A tyrosine in a loop marks one end of the binding site on this target, an alkaline-shock protein from Bacillota. The site continues along a helix and a strand, and a 72-residue minibinder pairs its backbone with that strand. Structures and binding changes alike are computed, not measured in the lab.

Target sequence: MESEKNFVYTVSEKALSNIASTAALGTSGIAGKKGRGIAVRNLDGVMTAEVHVQAYYGADLRMLALTVQKNVAQAIRIMAEPERLEVHVTIEDLVIKSDGHDKTGGQCEQA

Starting binder: SYEEKVKALLERVKKFPEEEYLKAKKKIEEAVKKGKRAIVRFKTKVKDDGEEIIGSIEFELTNPKEKEEENS

Co-folded model of the target and the binder:
Amino acid sequence: MESEKNFVYTVSEKALSNIASTAALGTSGIAGKKGRGIAVRNLDGVMTAEVHVQAYYGADLRMLALTVQKNVAQAIRIMAEPERLEVHVTIEDLVIKSDGHDKTGGQCEQA
Amino acid sequence: SYEEKVKALLERVKKFPEEEYLKAKKKIEEAVKKGKRAIVRFKTKVKDDGEEIIGSIEFELTNPKEKEEENS
Repeated sequence: MESEKNFVYTVSEKALSNIASTAALGTSGIAGKKGRGIAVRNLDGVMTAEVHVQAYYGADLRMLALTVQKNVAQAIRIMAEPERLEVHVTIEDLVIKSDGHDKTGGQCEQA
Repeated sequence: SYEEKVKALLERVKKFPEEEYLKAKKKIEEAVKKGKRAIVRFKTKVKDDGEEIIGSIEFELTNPKEKEEENS
């Protein structure tokens, strides 16, 4: 009984993924999504959010990752109230924040 | 630079339990030595308003040398 019809709460995985994306990308210090991005799936009765994002260089990475995890979990709980929820956050690379007028890319990496 | 990103990562991961920090440090140093991507993962269990969040946090830094190999 692992069909897509096991959602009794009428909230689709796509809707939950959009909600999770808004929560993750709205977290201060997150530069954007990366790779697979953000997806929410029900895996063996466990609601699982996979979050792949980039963080700005210099951020408190531990606190940022925990904050993203918390924000995503809260958003999913409000919308779906899952019995079991796991949130897996991957910070893929660190991004140098551009001021728009400094030379972007290449120059600061050697300093 | 990649070295600065690695230092920043090591500073942030040292606040995890000591055993996990030492394992992560070794993996990062080996990846940097081989010119490969640095990957560490931590399992997390955090309470938020009395509710428990279980999951993992992963840090993945792409080594510029690895990027050039993948493009060739």

Each mutant makes substitutions in the incumbent, the best binder so far.

Is E60→I predicted to enhance affinity, reduce it or leave it alone? Enhance it. The binder's glutamate lies near the like-charged target E92. Isoleucine keeps the backbone hydrogen bonds and rests against target T90 and E92, probably relieving repulsion. Although binder L61 loosens from target L94, this mutant becomes the incumbent.

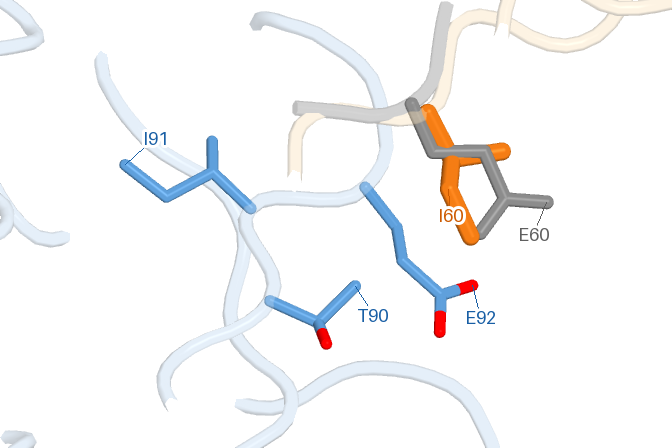
E60→I beside target T90, I91 and E92, with the old side chain gray, the new one orange and target residues blue. The close-ups each come from a single predicted structure, whose polar contacts are dashed; some don't hold up in repeat predictions, and the text doesn't count them.

With I57→R as the only difference, would predicted binding stay the same? No, it would fall sharply. The isoleucine lies against A65 and L66 on the target helix, whereas the mutant cannot be placed reliably. A long, charged side chain presumably suits this nonpolar patch poorly.

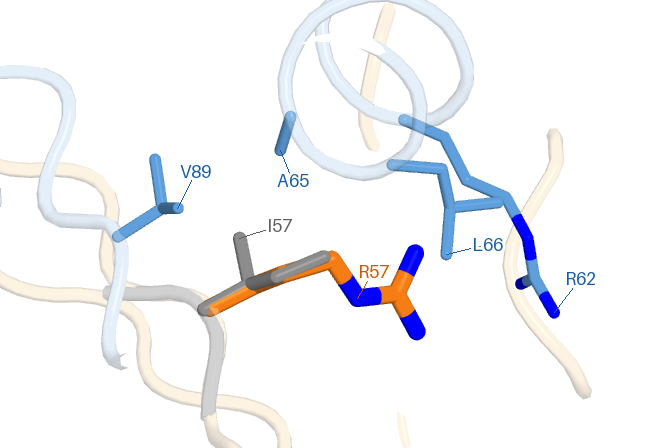
I57→R near target R62, A65, L66 and V89.

Say we combine K5→T, I60→K and L61→F: gain, loss or no real change? A predicted loss. Threonine trades a hydrogen bond to the target L94 backbone for contact with target Y57, lysine keeps position 60's contacts, and phenylalanine leans on target L94. Binder K15 also loses its salt bridge to target D60. No single substitution can be blamed.

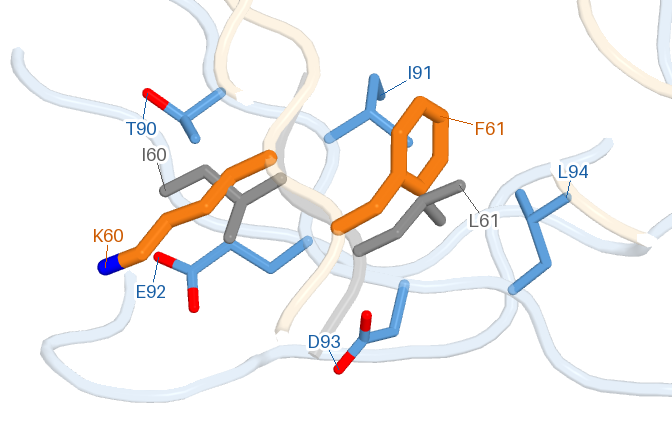
I60→K and L61→F along target T90 to L94.

Does the R12→S mutant gain or lose affinity? It is predicted to gain, and becomes the incumbent. In the binder's first helix, arginine hydrogen-bonds to the backbone of target G58 and A59, while serine bonds to that of target L61. Binder F59 now reaches target A65, so the smaller residue may allow a closer fit.

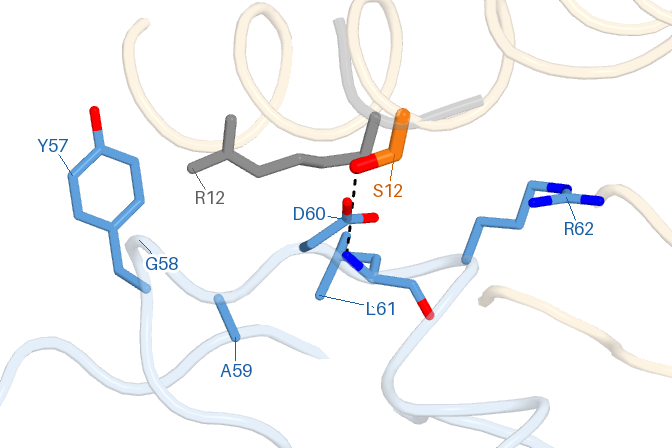
R12→S beside target Y57 to R62.

What effect does E58→I have on modelled binding? Essentially none, so the incumbent stays. This strand position loses its hydrogen bond to target T90 but still touches it and pairs with target V89 and I91. Its backbone seems to matter more than its side chain.

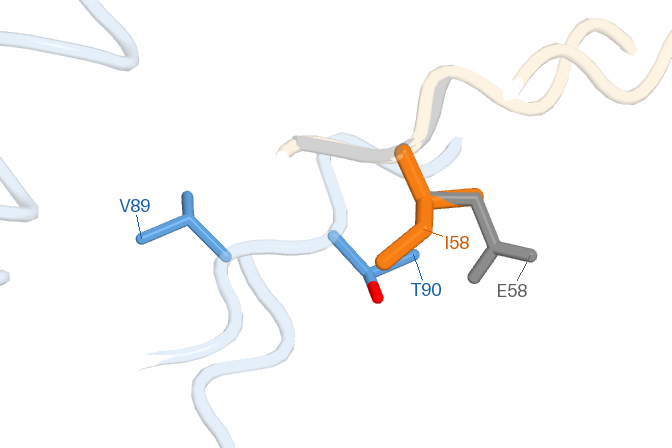
E58→I with target V89 and T90.

How does E30→S affect the computed favourability of binding? It is about unchanged, and glutamate stays. Neither residue at this position in the binder's second helix makes lasting contact with the target.

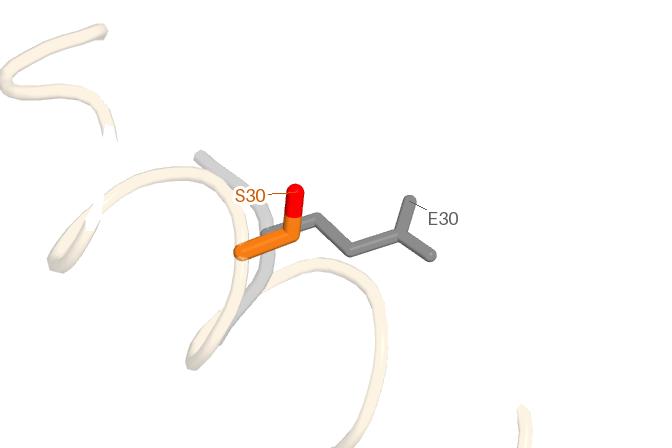
E30→S, with no target residue close enough to draw.

Would you class A8→N as enhancing, reducing or neutral for affinity? Enhancing, by prediction, and it is carried forward. Alanine in the first helix touches only target Y57. Asparagine also reaches target G58 and L94 and hydrogen-bonds to the backbone of target G58 and A59, plausibly anchoring the loop. Binder L9 also settles against target L61.

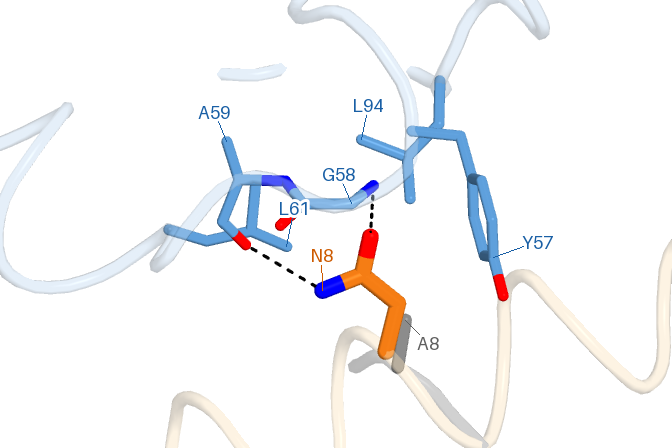
A8→N among target Y57, G58, A59, L61 and L94.

If only T44→F changes, does binding hold steady? No, it is predicted to decrease. Threonine in the binder's first strand hydrogen-bonds to target Q69. Phenylalanine lies against target L66 and Q69 but cannot make that bond, apparently a poor exchange.

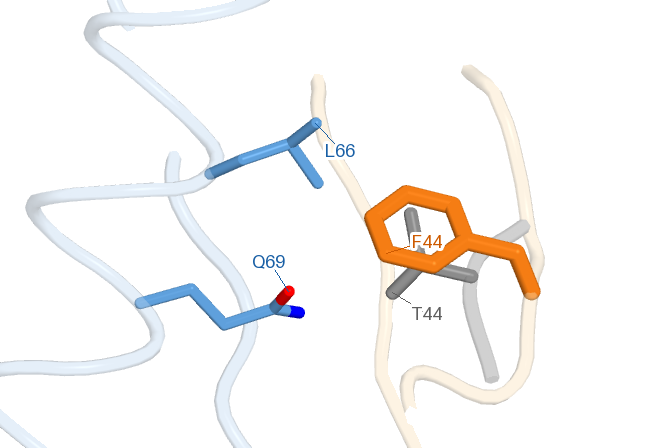
T44→F beside target L66 and Q69.

Suppose we introduce I57→V: gain, loss or little change? Little predicted change, and isoleucine stays. Valine lets go of target L66 but still meets target A65. Set beside the arginine result, this suggests that nonpolar character matters more than exact size.

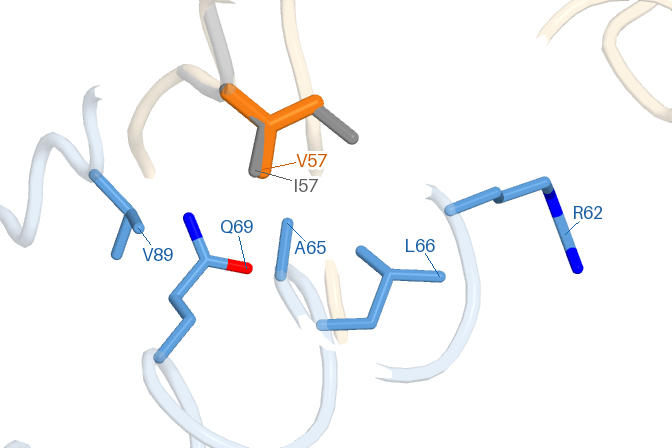
I57→V near target A65, L66 and their neighbours.

Does a mutant with K15→T, E52→W and L61→H gain or lose affinity? It is predicted to lose heavily. In the incumbent, K15 forms a salt bridge with target D60, E52 grazes target R77, and L61 rests on target L94. The mutant has no dependable bound arrangement, so the cause remains unresolved.

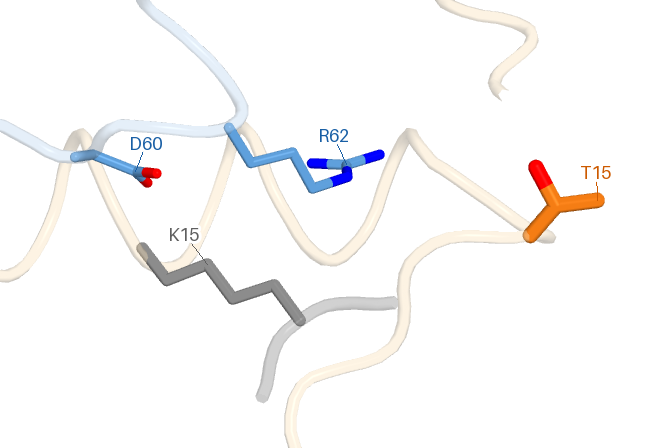
K15→T laid onto the earlier design's pose, near target D60 and R62.

How would you describe the effect of S56→N? Neutral for predicted binding, and it is not kept. Asparagine exchanges serine's side-chain hydrogen bond to target H88 for packing against it. Backbone pairing persists with target V89, though not with target V87.

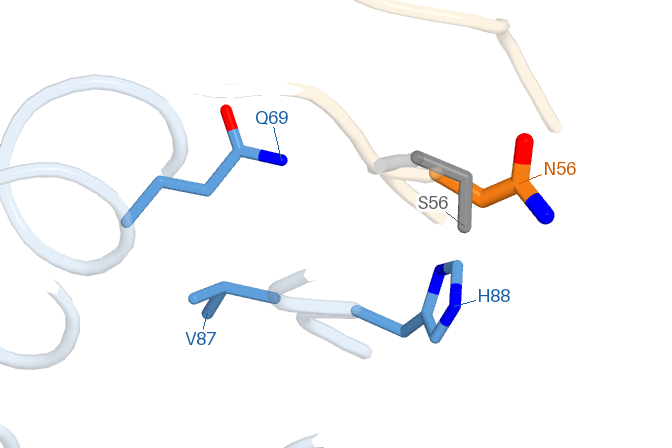
S56→N with target Q69, V87 and H88.

Does L61→G make binding more or less favourable? Much less, by prediction. The binder's leucine ends its third strand and touches target L94; with glycine, no convincing complex emerges. Lost nonpolar contact or a floppier strand could be responsible.

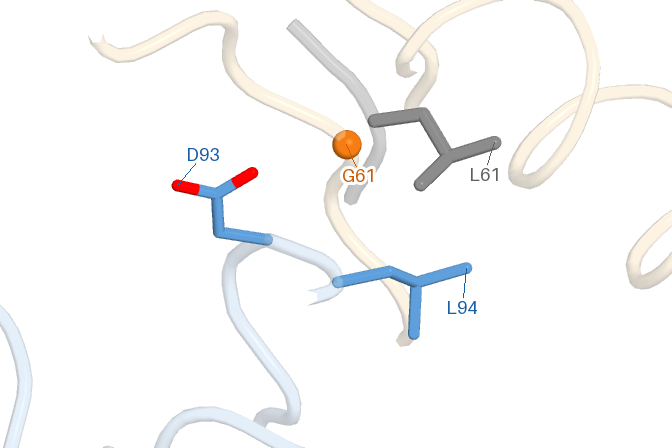
Binder L61→G beside target D93 and L94.

Should S56→W enhance affinity, reduce it or do neither? Neither, according to the prediction, so serine stays. Tryptophan preserves pairing with target V87 and V89 while lying against target H88 and hydrogen-bonding to it. There appears to be room for bulk here, but no reward.

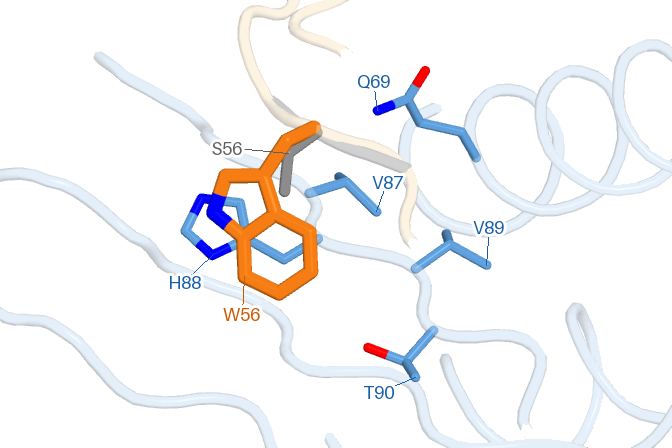
S56→W near target Q69 and V87 to T90.

With K15→G, D48→Y and E51→K together, would binding remain the same? No, it is predicted to increase, and all three are carried forward. Glycine gives up the salt bridge to target D60, and its backbone bonds to target R62. Positions 48 and 51 lose salt bridges to target R77: tyrosine instead meets target K70 and hydrogen-bonds to target Q74, while lysine rests against that arginine. These contacts neither clearly explain the gain nor single out its source.

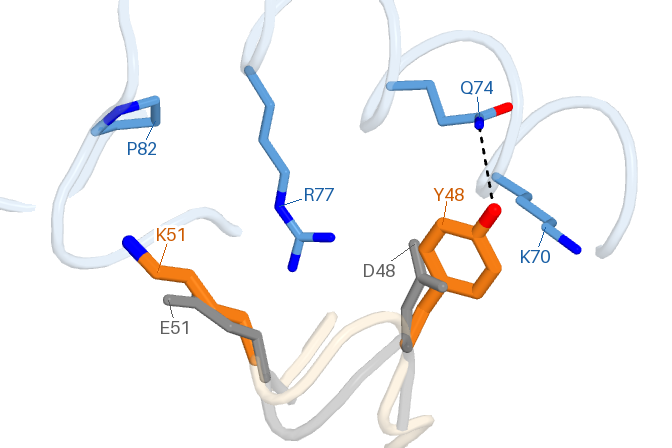
D48→Y and E51→K near target K70, Q74, R77 and P82.

Say we build in V46→Q: gain, loss or no real change? A predicted gain, giving a new incumbent. Valine in the first strand has no lasting target contact. The longer, polar glutamine lies against target L66 and hydrogen-bonds to its backbone and to target Q69, likely fastening the strand to the target helix.

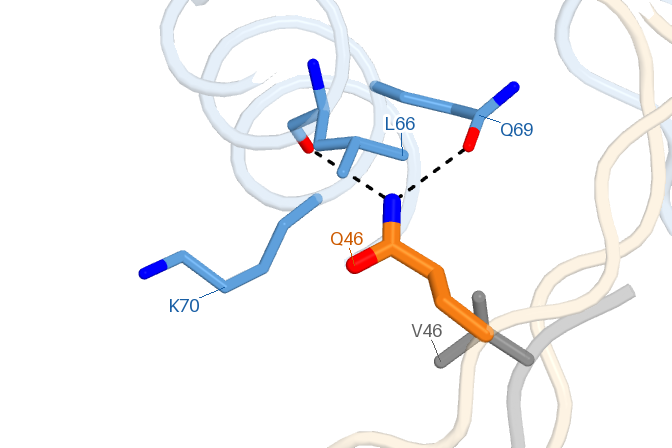
V46→Q with target L66, Q69 and K70.

Does I54→L gain or lose affinity? Neither is predicted, and isoleucine stays. Both residues bond to target V87 through the backbone of the binder's second strand, which this side-chain swap leaves intact.

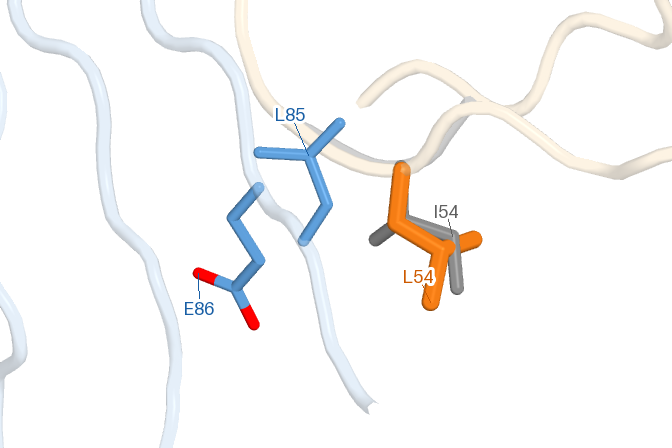
I54→L beside target L85 and E86.

What is the effect of F59→A on modelled binding? Strongly unfavourable. Phenylalanine reaches from the third strand to target L61, A65 and I91, whereas alanine only brushes the last of these. Binder G15 and Q46 also lose their hydrogen bonds to the target, suggesting that the ring seats the wider interface.

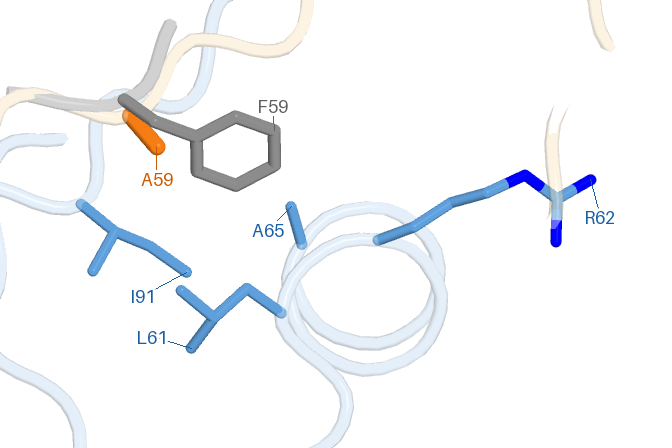
F59→A among target L61, R62, A65 and I91.

How do Y48→D, I54→E and S72→N together affect the computed favourability of binding? Hardly at all, so the incumbent stays. Aspartate still touches target K70 and Q74 and hydrogen-bonds to the latter. Glutamate keeps the backbone bond to target V87 despite nearing the like-charged target E86, and the binder's last residue has no steady contact either way. The tyrosine may be dispensable, though opposing effects could cancel.

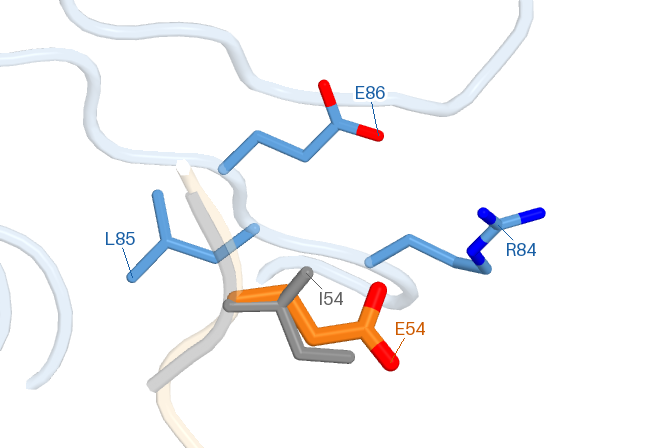
I54→E near target R84, L85 and E86.

The best design overall carries A8→N, R12→S, K15→G, V46→Q, D48→Y, E51→K and E60→I, and its predicted binding is far better than the starting binder's.

Final binder: SYEEKVKNLLESVKGFPEEEYLKAKKKIEEAVKKGKRAIVRFKTKQKYDGKEIIGSIEFILTNPKEKEEENS

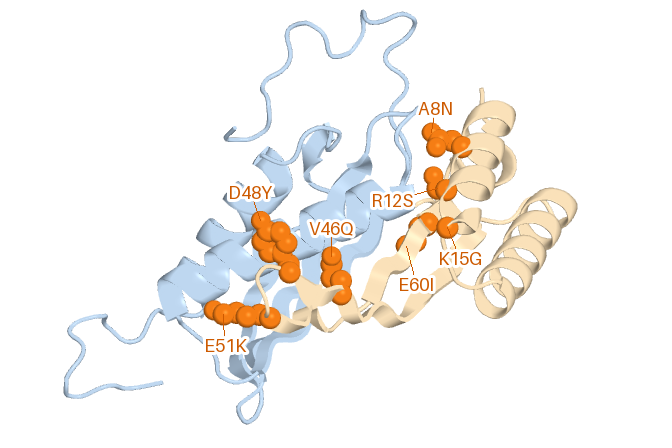
The final complex, with the target pale blue, the binder pale orange and side chains that differ from the start as orange spheres.

The predictions favour a binder whose positions 54, 56, 58 and 60 pair backbone to backbone with target V87 to D93. The first three tolerate varied side chains, while 60 does better with isoleucine than glutamate. Facing the target helix, they favour a large hydrophobic residue such as phenylalanine at binder position 59, isoleucine or valine at 57, and hydrogen-bonding residues at 44 and 46 for target Q69. Against the target's Y57 loop, they favour compact polar residues: asparagine at 8 and serine at 12. Binder G15, Y48 and K51 are supported only as a group. The binder changes to avoid are arginine at 57, phenylalanine at 44, and stripping away the hydrophobic side chain at 59 or 61.